Side-chain swaps in a nanobody against a bacterial HEAT repeat protein

The target is a bacterial HEAT repeat domain-containing protein: MVKVDIYRSVLRELEDWDQYLLDESCLPGPRANLELIKAVAEEGTEERFMNYLSLDSAIAPFGSAAEFLPICGVVGLGSLIAQGRVELLELLRSFSSDIRWRIREGVAIALQRIGESNIHVLLNEMAEWSEGSLLEKRSVVAALCEPKLLNHQKHINVVLQVLDKITFNIISEQNRKSNDFKILRKSLGYGWSVVVAADPEDGKKYMEKWLAHDDKDIRWIMKENLRKKRLEKMDLDWTRRWKAELGVN

The starting nanobody, numbered sequentially along its chain, is: QVQLQESGGGLVMTGGSLRLSCAVSGRTSSLAAMAWFRQAPGKEREFVSGMYLAVGETYSADSVKDRFTISRDKTKNTVYLQMNSLKPEDTAVYYCAAAPYIPGGGRGDESSFTYWGQGTQVTVSS

Structure prediction before any mutation:
């Protein structure tokens, strides 16, 4: 049995999930129990997810075992939306700006689950979030720059256009010292590498415009992408040429 | 469907203590939080104390946080309000309330609570 299936079997036999989830969360610690989160998303009810979403940062602070419950709630929302409950997308969006970074990671996981079920629902929604706040844009990058979603050329082309627009918006950003800006910039620091590796011909054409750009933050983003091994594996000569141009080791 | 029934109200002297009970029936697994509110004569209903059921964390209004304690007996499906060092200004009808979901920032807002009891009178005499 895979770990997720073992957890699902345990959950089906429990009456009180709350203590079990707290005990098995792996929090406090460097990594939350992702397999258990997945099992909760598969086995939980809407009522349970909504109960867990009530736990804000004052009640379930970053790093505590209690934080695990709202993570489960957010990923559980993704399961409900994937099953057709698209009205819940607005609630999910509200968590993209949660102060707890693990909750924001939960939103990305939820969006990827939605995309696995129906990529068109995800792409339509991400077009709207891409016009939103810095953290909403960060959620777009985190959700779409996922190899398991990048299987078809026409979908990859939409993702390239979205990344291009978000990257362009960096140039006009008024407050580049904010934490939210740094969070978005960090996501762009890997996101290009993922999408370009999925479609090298079109991806390189898009990325080369930005590789040649002299904006300080665009250069940072491009340097970070060039350090990813996936680009070397895609095209060694191309990657080395641009590393030399930008001064990347 | 959740039903709430308060009990334990009454007359008590200043400085005295009282414990209110709220019996909970129905689908209690659907609840995120329970709370006590109160309404004094001529005043709006105000938040007193609440508990998030999944983690056992509690919150109380500043005016009562050193004197009132909310607690829960899971085996009896009952939530309590222990009120100590009572003052005449604590005189009110006390309501038990429950919420399936509390939006961010809404933990003390009565609009966040879906289910309500009928209330129990607490009178603190000088």
């Amino acid at each position: 049995m895979v770990k997720v299936d073992i957890y699902r079997s345990v959950l089906r036999e429990l009456e009180d999930w709350d203590q079990y989830l707290l005990d098995e969360s792996c929090l406090p610690g460097p990594r939350a129990n992702l397999e258990l989160i997945k099992a909760v998303a598969e086995e939980g009810t809407e009522e349970r997810f909504m109960n867990y979403l009530s736990l804000d940062s004052a009640i379930a602070p970053f790093g505590s075992a209690a934080e695990f419950l709202p993570i489960c709630g957010v990923v559980g929302l993704g399961s409900l939306i994937a099953q057709g409950r698209v009205e819940l997308l607005e609630l999910l969006r509200s968590f993209s700006s949660d102060i707890r970074w693990r909750i924001r990671e939960g939103v990305a996981i939820a969006l990827q689950r939605i995309g696995e079920s129906n990529i068109h629902v995800l792409l339509n929604e991400m077009a709207e979030w891409s016009e939103g706040s810095l953290l909403e844009k960060r959620s777009v990058v985190a959700a779409l720059c996922e190899p398991k979603l990048l299987n078809h050329q026409k979908h990859i082309n939409v993702v390239l256009q979205v990344l291009d627009k978000i990257t362009f918006n960096i140039i006009s950003e008024q407050n580049r010292k904010s934490n939210d800006f740094k969070i978005l910039r960090k996501s762009l620091g890997y996101g290009w590498s993922v999408v370009v590796a999925a479609d090298p011909e079109d991806g390189k054409k898009y990325m080369e415009k930005w590789l040649a750009h002299d904006d300080k933050d665009i250069r940072w983003i491009m340097k970070e992408n060039l350090r990813k091994k996936r680009l070397e594996k895609m095209d060694l000569d191309w990657t080395r040429r641009w590393k030399a141009e930008l001064g990347v080791n | 469907q959740v039903q709430l029934q308060e009990s334990g109200g009454g007359l008590v002297m200043t400085g005295g203590s009282l414990r209110l009970s709220c019996a909970v029936s129905g689908r209690t697994s659907s609840l995120a939080a329970m709370a006590w509110f109160r309404q004094a004569p001529g005043k709006e209903r105000e938040f007193v104390s609440g508990m998030y059921l999944a983690v056992g964390e509690t919150y109380s209004a500043d005016s009562v946080k050193d004197r009132f304690t909310i607690s829960r007996d899971k085996t009896k499906n009952t939530v309590y309000l222990q009120m100590n060092s009572l003052k005449p200004e604590d005189t009110a009808v006390y309501y038990c309330a429950a919420a399936p979901y509390i939006p961010g920032g809404g933990r003390g807002d009565e609009s966040s609570f879906t289910y309500w009891g009928q209330g129990t009178q607490v009178t603190v005499s000088s």

All structures and changes in binding here are predictions, not measurements.

The first variant swaps R to F at position 27 and A to V at position 32, both in the nanobody's CDR1. R27 forms a salt bridge with the target's E47, and A32 rests against the target's N51. The variant comes out far behind the starting design in the prediction. It has no reliable pose, so its contacts are unknown. Phenylalanine cannot pair with a negative charge and valine may crowd N51, so either swap could be responsible.

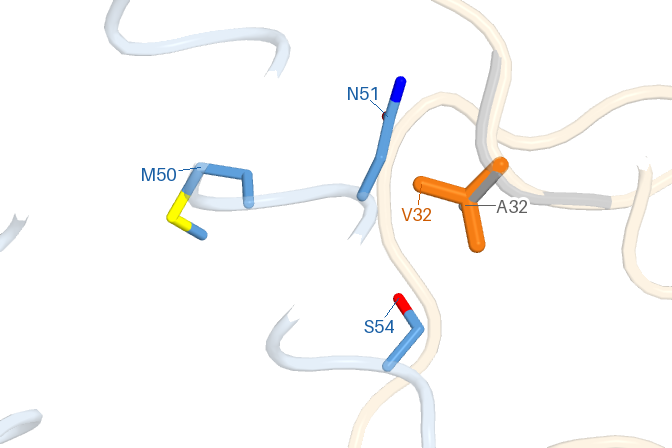
A to V at position 32, overlaid on the earlier pose, with the old side chain gray, the new one orange and the target's M50, N51 and S54 blue. Each close-up shows one of several predicted models, with close polar atoms joined by dashes; the text follows the consensus of the predictions, so the two can differ.

The next variant combines A to T at position 54 in CDR2 with three CDR3 swaps: Y to L at 101, G to D at 105 and R to G at 107. A54 lies against the target's D18, and Y101 covers the target's M50, L53 and S54. G105 grazes the target's D56, with which R107 forms a salt bridge. The set is predicted to be strongly deleterious, and no convincing complex forms. Removing a positive charge and adding a negative one near D56 is a plausible cause, as is losing the broad ring at 101.

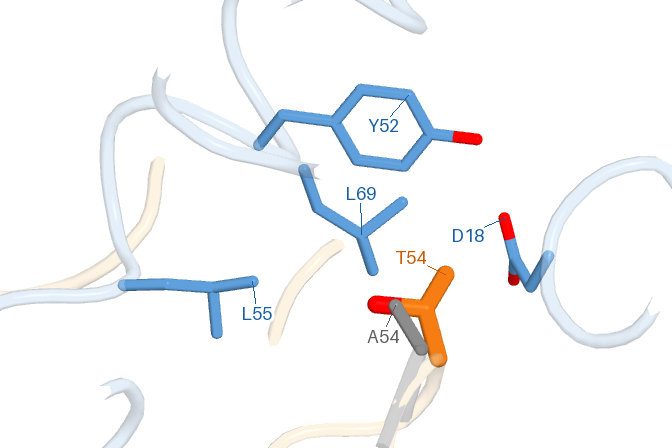
A to T at position 54, overlaid on the earlier pose, near the target's D18, Y52, L55 and L69.

Next come S to N at position 30, A to V at 32, Y to H at 59 and Y to D at 101. S30 sits against the target's E47, A32 against its N51 and Y101 against its M50, L53 and S54, while Y59 in CDR2 only brushes the target's I59. In the prediction this variant falls far behind, with its placement uncertain. Aspartate is costly to bury against methionine and leucine, which makes position 101 a suspect, though the other swaps may contribute.

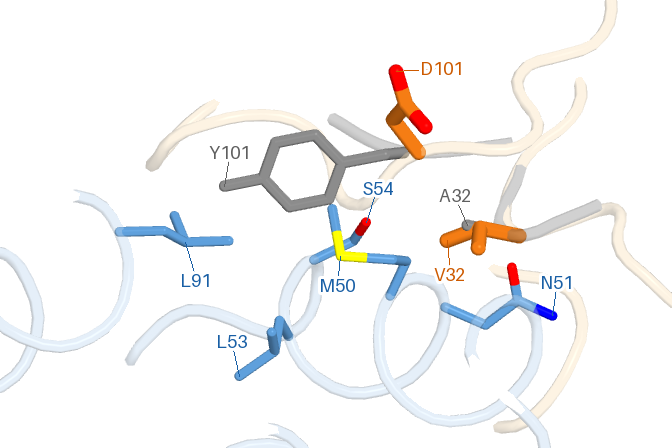
Y to D at position 101 and A to V at 32, overlaid on the earlier pose, with the target's M50, N51, L53 and S54.

A single swap follows, E to P at position 110 in CDR3, where the glutamate has no lasting contact with the target. It is predicted to be beneficial, and the variant becomes the running best. The proline makes no steady contact either, but the nanobody's R107 now also leans on the target's I59. Proline restricts the backbone and may steady the loop. Shedding a negative charge could also suit this acidic target.

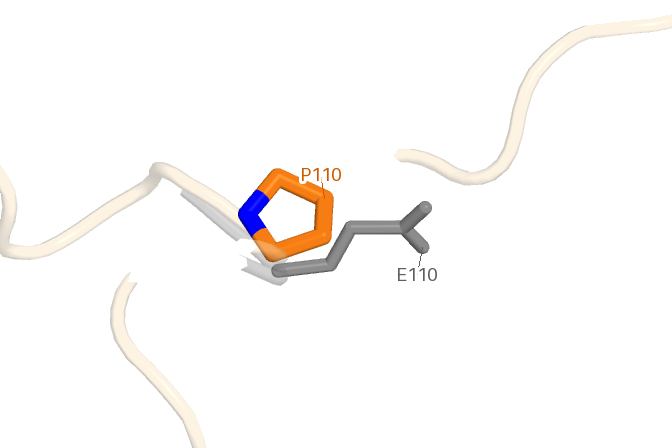
E to P at position 110, with no target residue close enough to be drawn.

On that background, the next variant swaps P to R at position 103 and S to G at 112. Neither original CDR3 residue is in steady contact with the target. The pair comes out far behind the running best in the prediction and yields no dependable pose. Lost contacts cannot explain this, but both swaps allow more backbone freedom and may alter the loop's shape.

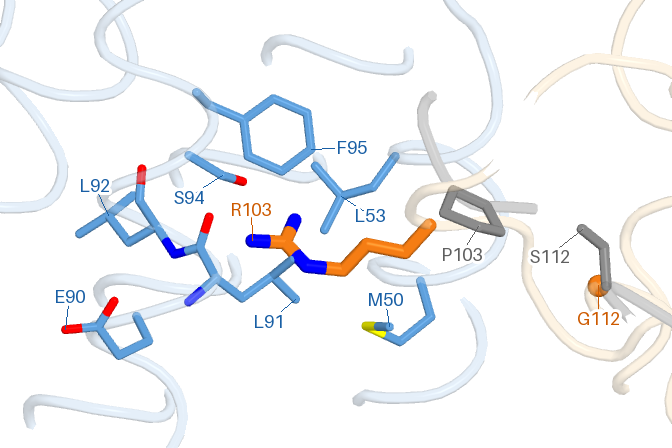
P to R at position 103 and S to G at 112, overlaid on the earlier pose, with the target's M50, L53, L91 and F95.

The following variant swaps L to P at position 31 in CDR1 and E to H at 57 in CDR2. L31 skims the target's N51, and E57 lies against the target's I59. The prediction puts it ahead, so both swaps join the running best. Each new residue keeps its predecessor's contact. Elsewhere, the nanobody's S29 gains a hydrogen bond to the target's E47, its S30 leaves E47, and its P100 loses a backbone hydrogen bond to the target's N51. Histidine may be a better neighbor for isoleucine than a charged glutamate, and proline may reshape CDR1, but their effects cannot be separated.

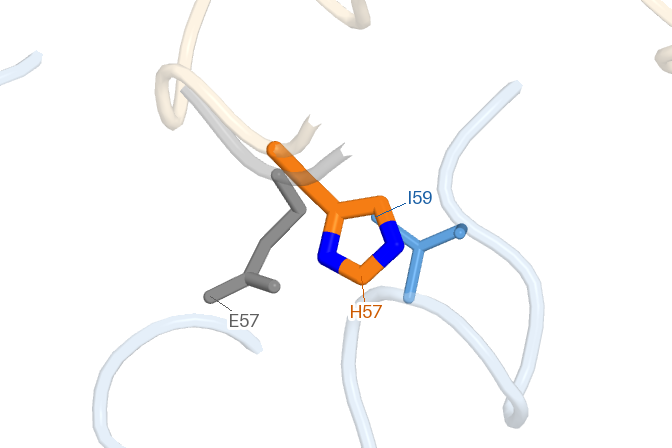
E to H at position 57, beside the target's I59.

Now the swaps are Y to I at position 52, A to Y at 54 and V to M at 55 in CDR2, with I to Q at 102 in CDR3. The nanobody's Y52 spans the target's S54, L55 and I59. A54 meets the target's D18 and Y52, V55 meets the target's L55, and I102 makes a backbone hydrogen bond to the target's S54. The predicted effect is severely deleterious, and the pose is unresolved. Removing a ring at 52 while enlarging 54 and 55 may spoil the fit of CDR2 around L55.

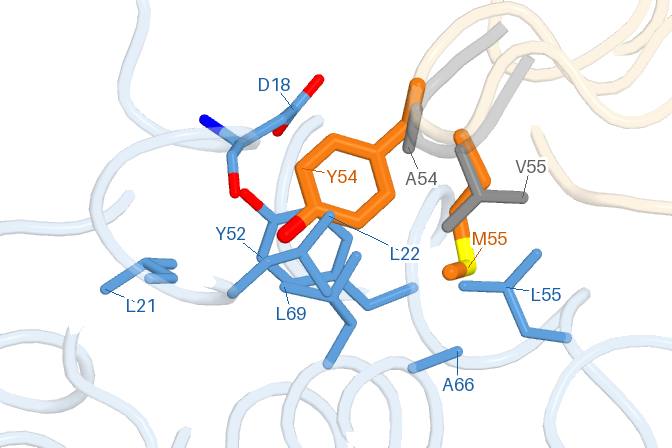
A to Y at position 54 and V to M at 55, overlaid on the earlier pose, with the target's D18, Y52, L55 and A66.

P to R at position 103 and S to G at 112 are then tried on the updated running best, where both original residues still lack steady target contacts. Again the pair lands far behind in the prediction, without a reliable pose. The changes in CDR1 and CDR2 evidently do not help the nanobody accommodate it.

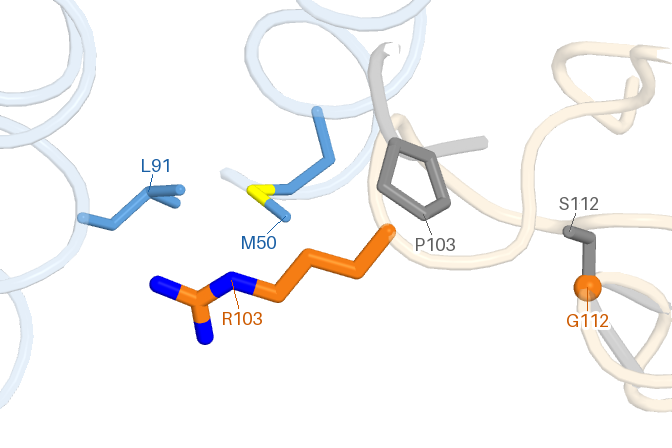
P to R at position 103 and S to G at 112, overlaid on the earlier pose, with the target's M50 and L91.

The next variant carries only Y to T at position 52, where the nanobody's tyrosine lies across the target's S54, L55 and I59. This is predicted to be strongly deleterious, and no credible complex emerges. Here the effect belongs to one position. Threonine keeps a hydroxyl but, like the isoleucine tried earlier, lacks a flat ring and is probably too short to cover this largely nonpolar patch.

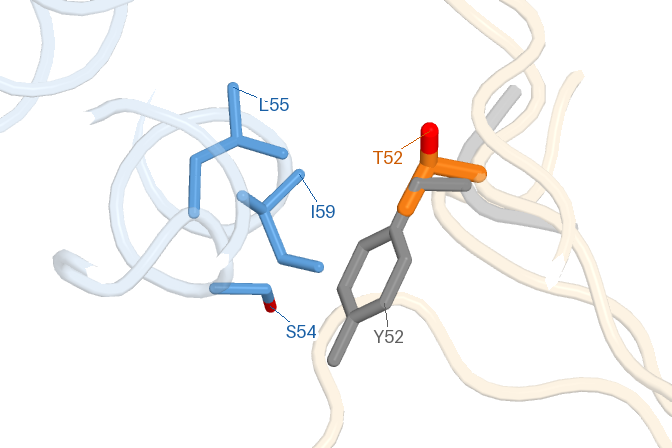
Y to T at position 52, overlaid on the earlier pose, with the target's S54, L55 and I59.

S to G at position 112 is then tested alone, replacing a serine with no steady target contact. The variant comes out far behind in the prediction and has no trustworthy pose. The contacts offer no explanation, though serine may support the shape of CDR3 in this sequence. This swap could by itself account for the results of pairing it with arginine at 103.

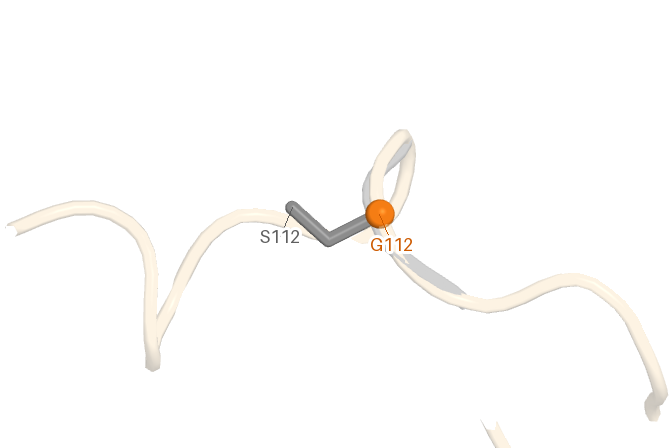
S to G at position 112, overlaid on the earlier pose, with no target residue close enough to be drawn.

Another variant makes four CDR3 swaps: P to S at position 100, P to R at 103, G to I at 108 and S to G at 112. P100 lightly touches the target's M50, N51 and S54, and the others have no steady contact. The combination comes out ahead in the prediction and becomes the running best.

S100 keeps the light contacts, while I108 and G112 make no lasting ones. R103 forms a salt bridge with the target's D98, hydrogen-bonds to the backbone of its L53 and lies against its S54, D56 and F95, although the target's positive R100 is also close. The nanobody's G104 gains a backbone hydrogen bond to the target's D56. Arginine suits such a site, with a long stem for packing and a charged tip for polar partners. Since the swaps at 103 and 112 fare badly as a pair, S100, I108 or both probably let the loop adopt a shape that can use them.

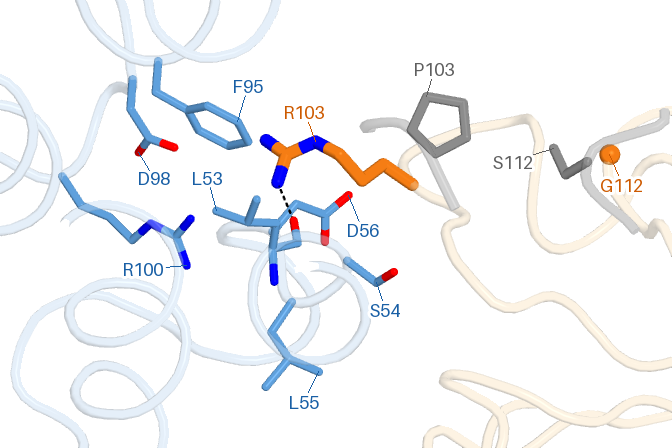
P to R at position 103 and S to G at 112, with the target's L53, S54, D56, F95, D98 and R100.

From there, a variant swaps S to N at position 30, Y to F at 52, S to T at 100 and R to Y at 107. S30 now makes a backbone hydrogen bond to the target's N51, Y52 covers the target's S54, L55 and I59, and S100 grazes its M50, N51 and S54. R107 pairs with the target's D56 and leans on its I59. The prediction places the variant far behind. N30 and F52 preserve the old contacts, and T100 adds only a light touch on the target's E47. Y107, however, loses the salt bridge and only brushes D56 and I59. R103 also lets go of the target's L53, S54 and D56, gaining a hydrogen bond to its S94. The lost charge pair and this rearrangement are the likeliest causes.

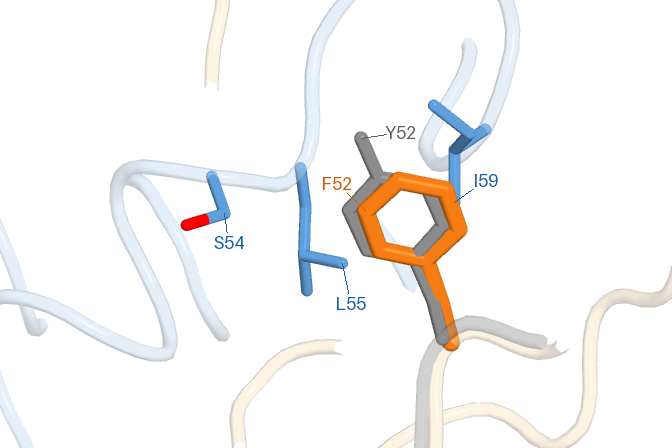
Y to F at position 52, with the target's S54, L55 and I59.

The next swaps are T to R at position 28 in CDR1, S to Q at 100, Y to M at 101 and R to P at 107. T28 has no steady contact, and S100 skims the target's M50, N51 and S54. Y101 covers the target's M50, L53 and S54, and R107 holds its D56 and I59. Together they are predicted to be highly deleterious. The pose shifts: Q100 makes a backbone hydrogen bond to the target's N51, M101 rests on its E47 and M50, and neither R28 nor P107 has a steady contact. The nanobody's S30 and I102 lose their backbone hydrogen bonds, and its Y52 leaves the target's S54. A new hydrogen bond from framework K74 to the target's Q19 apparently cannot offset these losses.

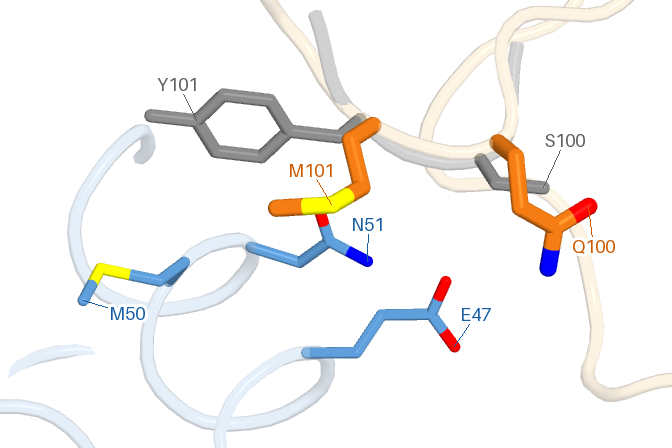
Y to M at position 101 and S to Q at 100, with the old nanobody overlaid on the new pose and the target's E47, M50 and N51.

Another set is S to Y at position 30, A to L at 32, R to H at 103 and G to Y at 104. S30 and A32 both make backbone hydrogen bonds to the target's N51, as G104 does to the target's D56, and R103 reaches across the target's F95 to its D98. This variant trails far behind in the prediction, with no settled pose. Bulky side chains may push those backbones away from their partners, and histidine is shorter than arginine and mostly uncharged.

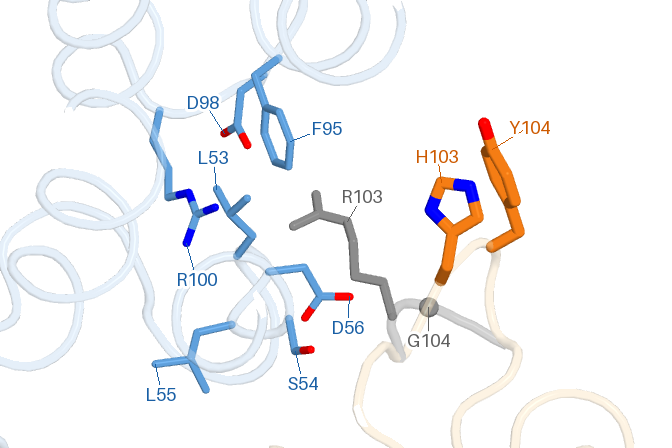
R to H at position 103 and G to Y at 104, overlaid on the earlier pose, with the target's L53, D56, F95 and D98.

The following variant swaps S to G at position 30, whose backbone bonds to the target's N51, and R to P at 103, which engages the target's L53, S54, D56, F95 and D98. It is predicted to be strongly deleterious and cannot be placed reliably. Proline served at 103 in the earlier loop, but restoring it here removes the salt bridge and may not suit the altered CDR3. Glycine could also loosen CDR1.

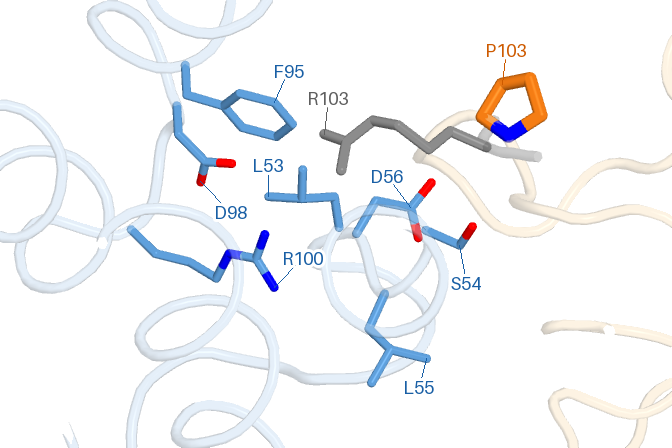
R to P at position 103, overlaid on the earlier pose, with the target's L53, D56, F95 and D98.

Then come P to I at position 31 and R to F at 107. P31 just touches the target's N51, while R107 pairs with the target's D56 and rests on its I59. The variant comes out far behind in the prediction, its pose uncertain. Phenylalanine might pack against isoleucine but cannot balance aspartate's charge. Every variant lacking R107 fares badly, though each also carries other swaps.

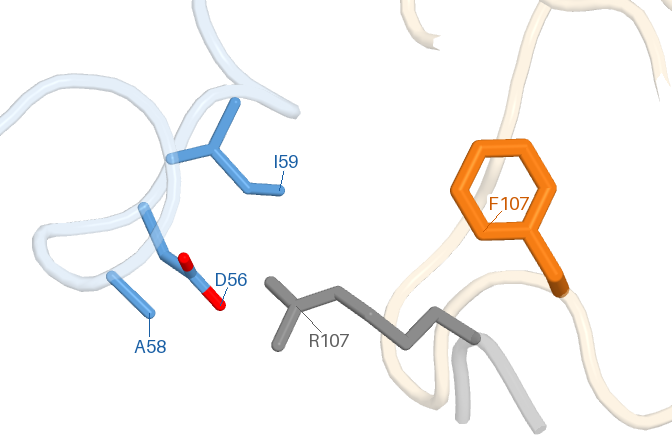
R to F at position 107, with the target's D56, A58 and I59.

The best design overall carries L to P at position 31, E to H at 57, P to S at 100, P to R at 103, G to I at 108, E to P at 110 and S to G at 112. It comes out far ahead of the start in the prediction, with a confidently modelled interface.

Its sequence is: QVQLQESGGGLVMTGGSLRLSCAVSGRTSSPAAMAWFRQAPGKEREFVSGMYLAVGHTYSADSVKDRFTISRDKTKNTVYLQMNSLKPEDTAVYYCAAASYIRGGGRIDPSGFTYWGQGTQVTVSS

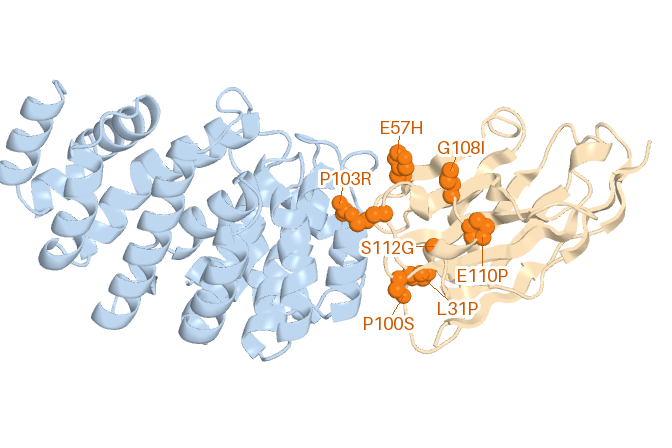
The whole final complex, with the target pale blue, the nanobody pale orange and the side chains that differ from the start as orange spheres.

Against this target, the predictions favor broad rings on the nonpolar patches: the nanobody's Y52 over the target's S54, L55 and I59, and its Y101 over the target's M50, L53 and S54. The evidence is most direct for position 52. The nanobody's A54, V55 and H57 complete the CDR2 fit against the target's D18, L55, A66 and I59. The predictions also favor positive side chains facing the target's aspartates, with R103 at D98, R107 at D56 and K74 at D16. The backbone at nanobody positions 30, 32, 102 and 104 should stay within hydrogen-bonding reach of the target's N51, S54 and D56.

The predictions argue against trading those rings for smaller side chains, removing the CDR3 arginines, or adding bulk at positions 32, 54 and 104, though most of this evidence comes from combined swaps. Noncontacting CDR3 residues matter too: proline is favored at 110, while glycine at 112 is tolerated only alongside the swaps at 100, 103 and 108.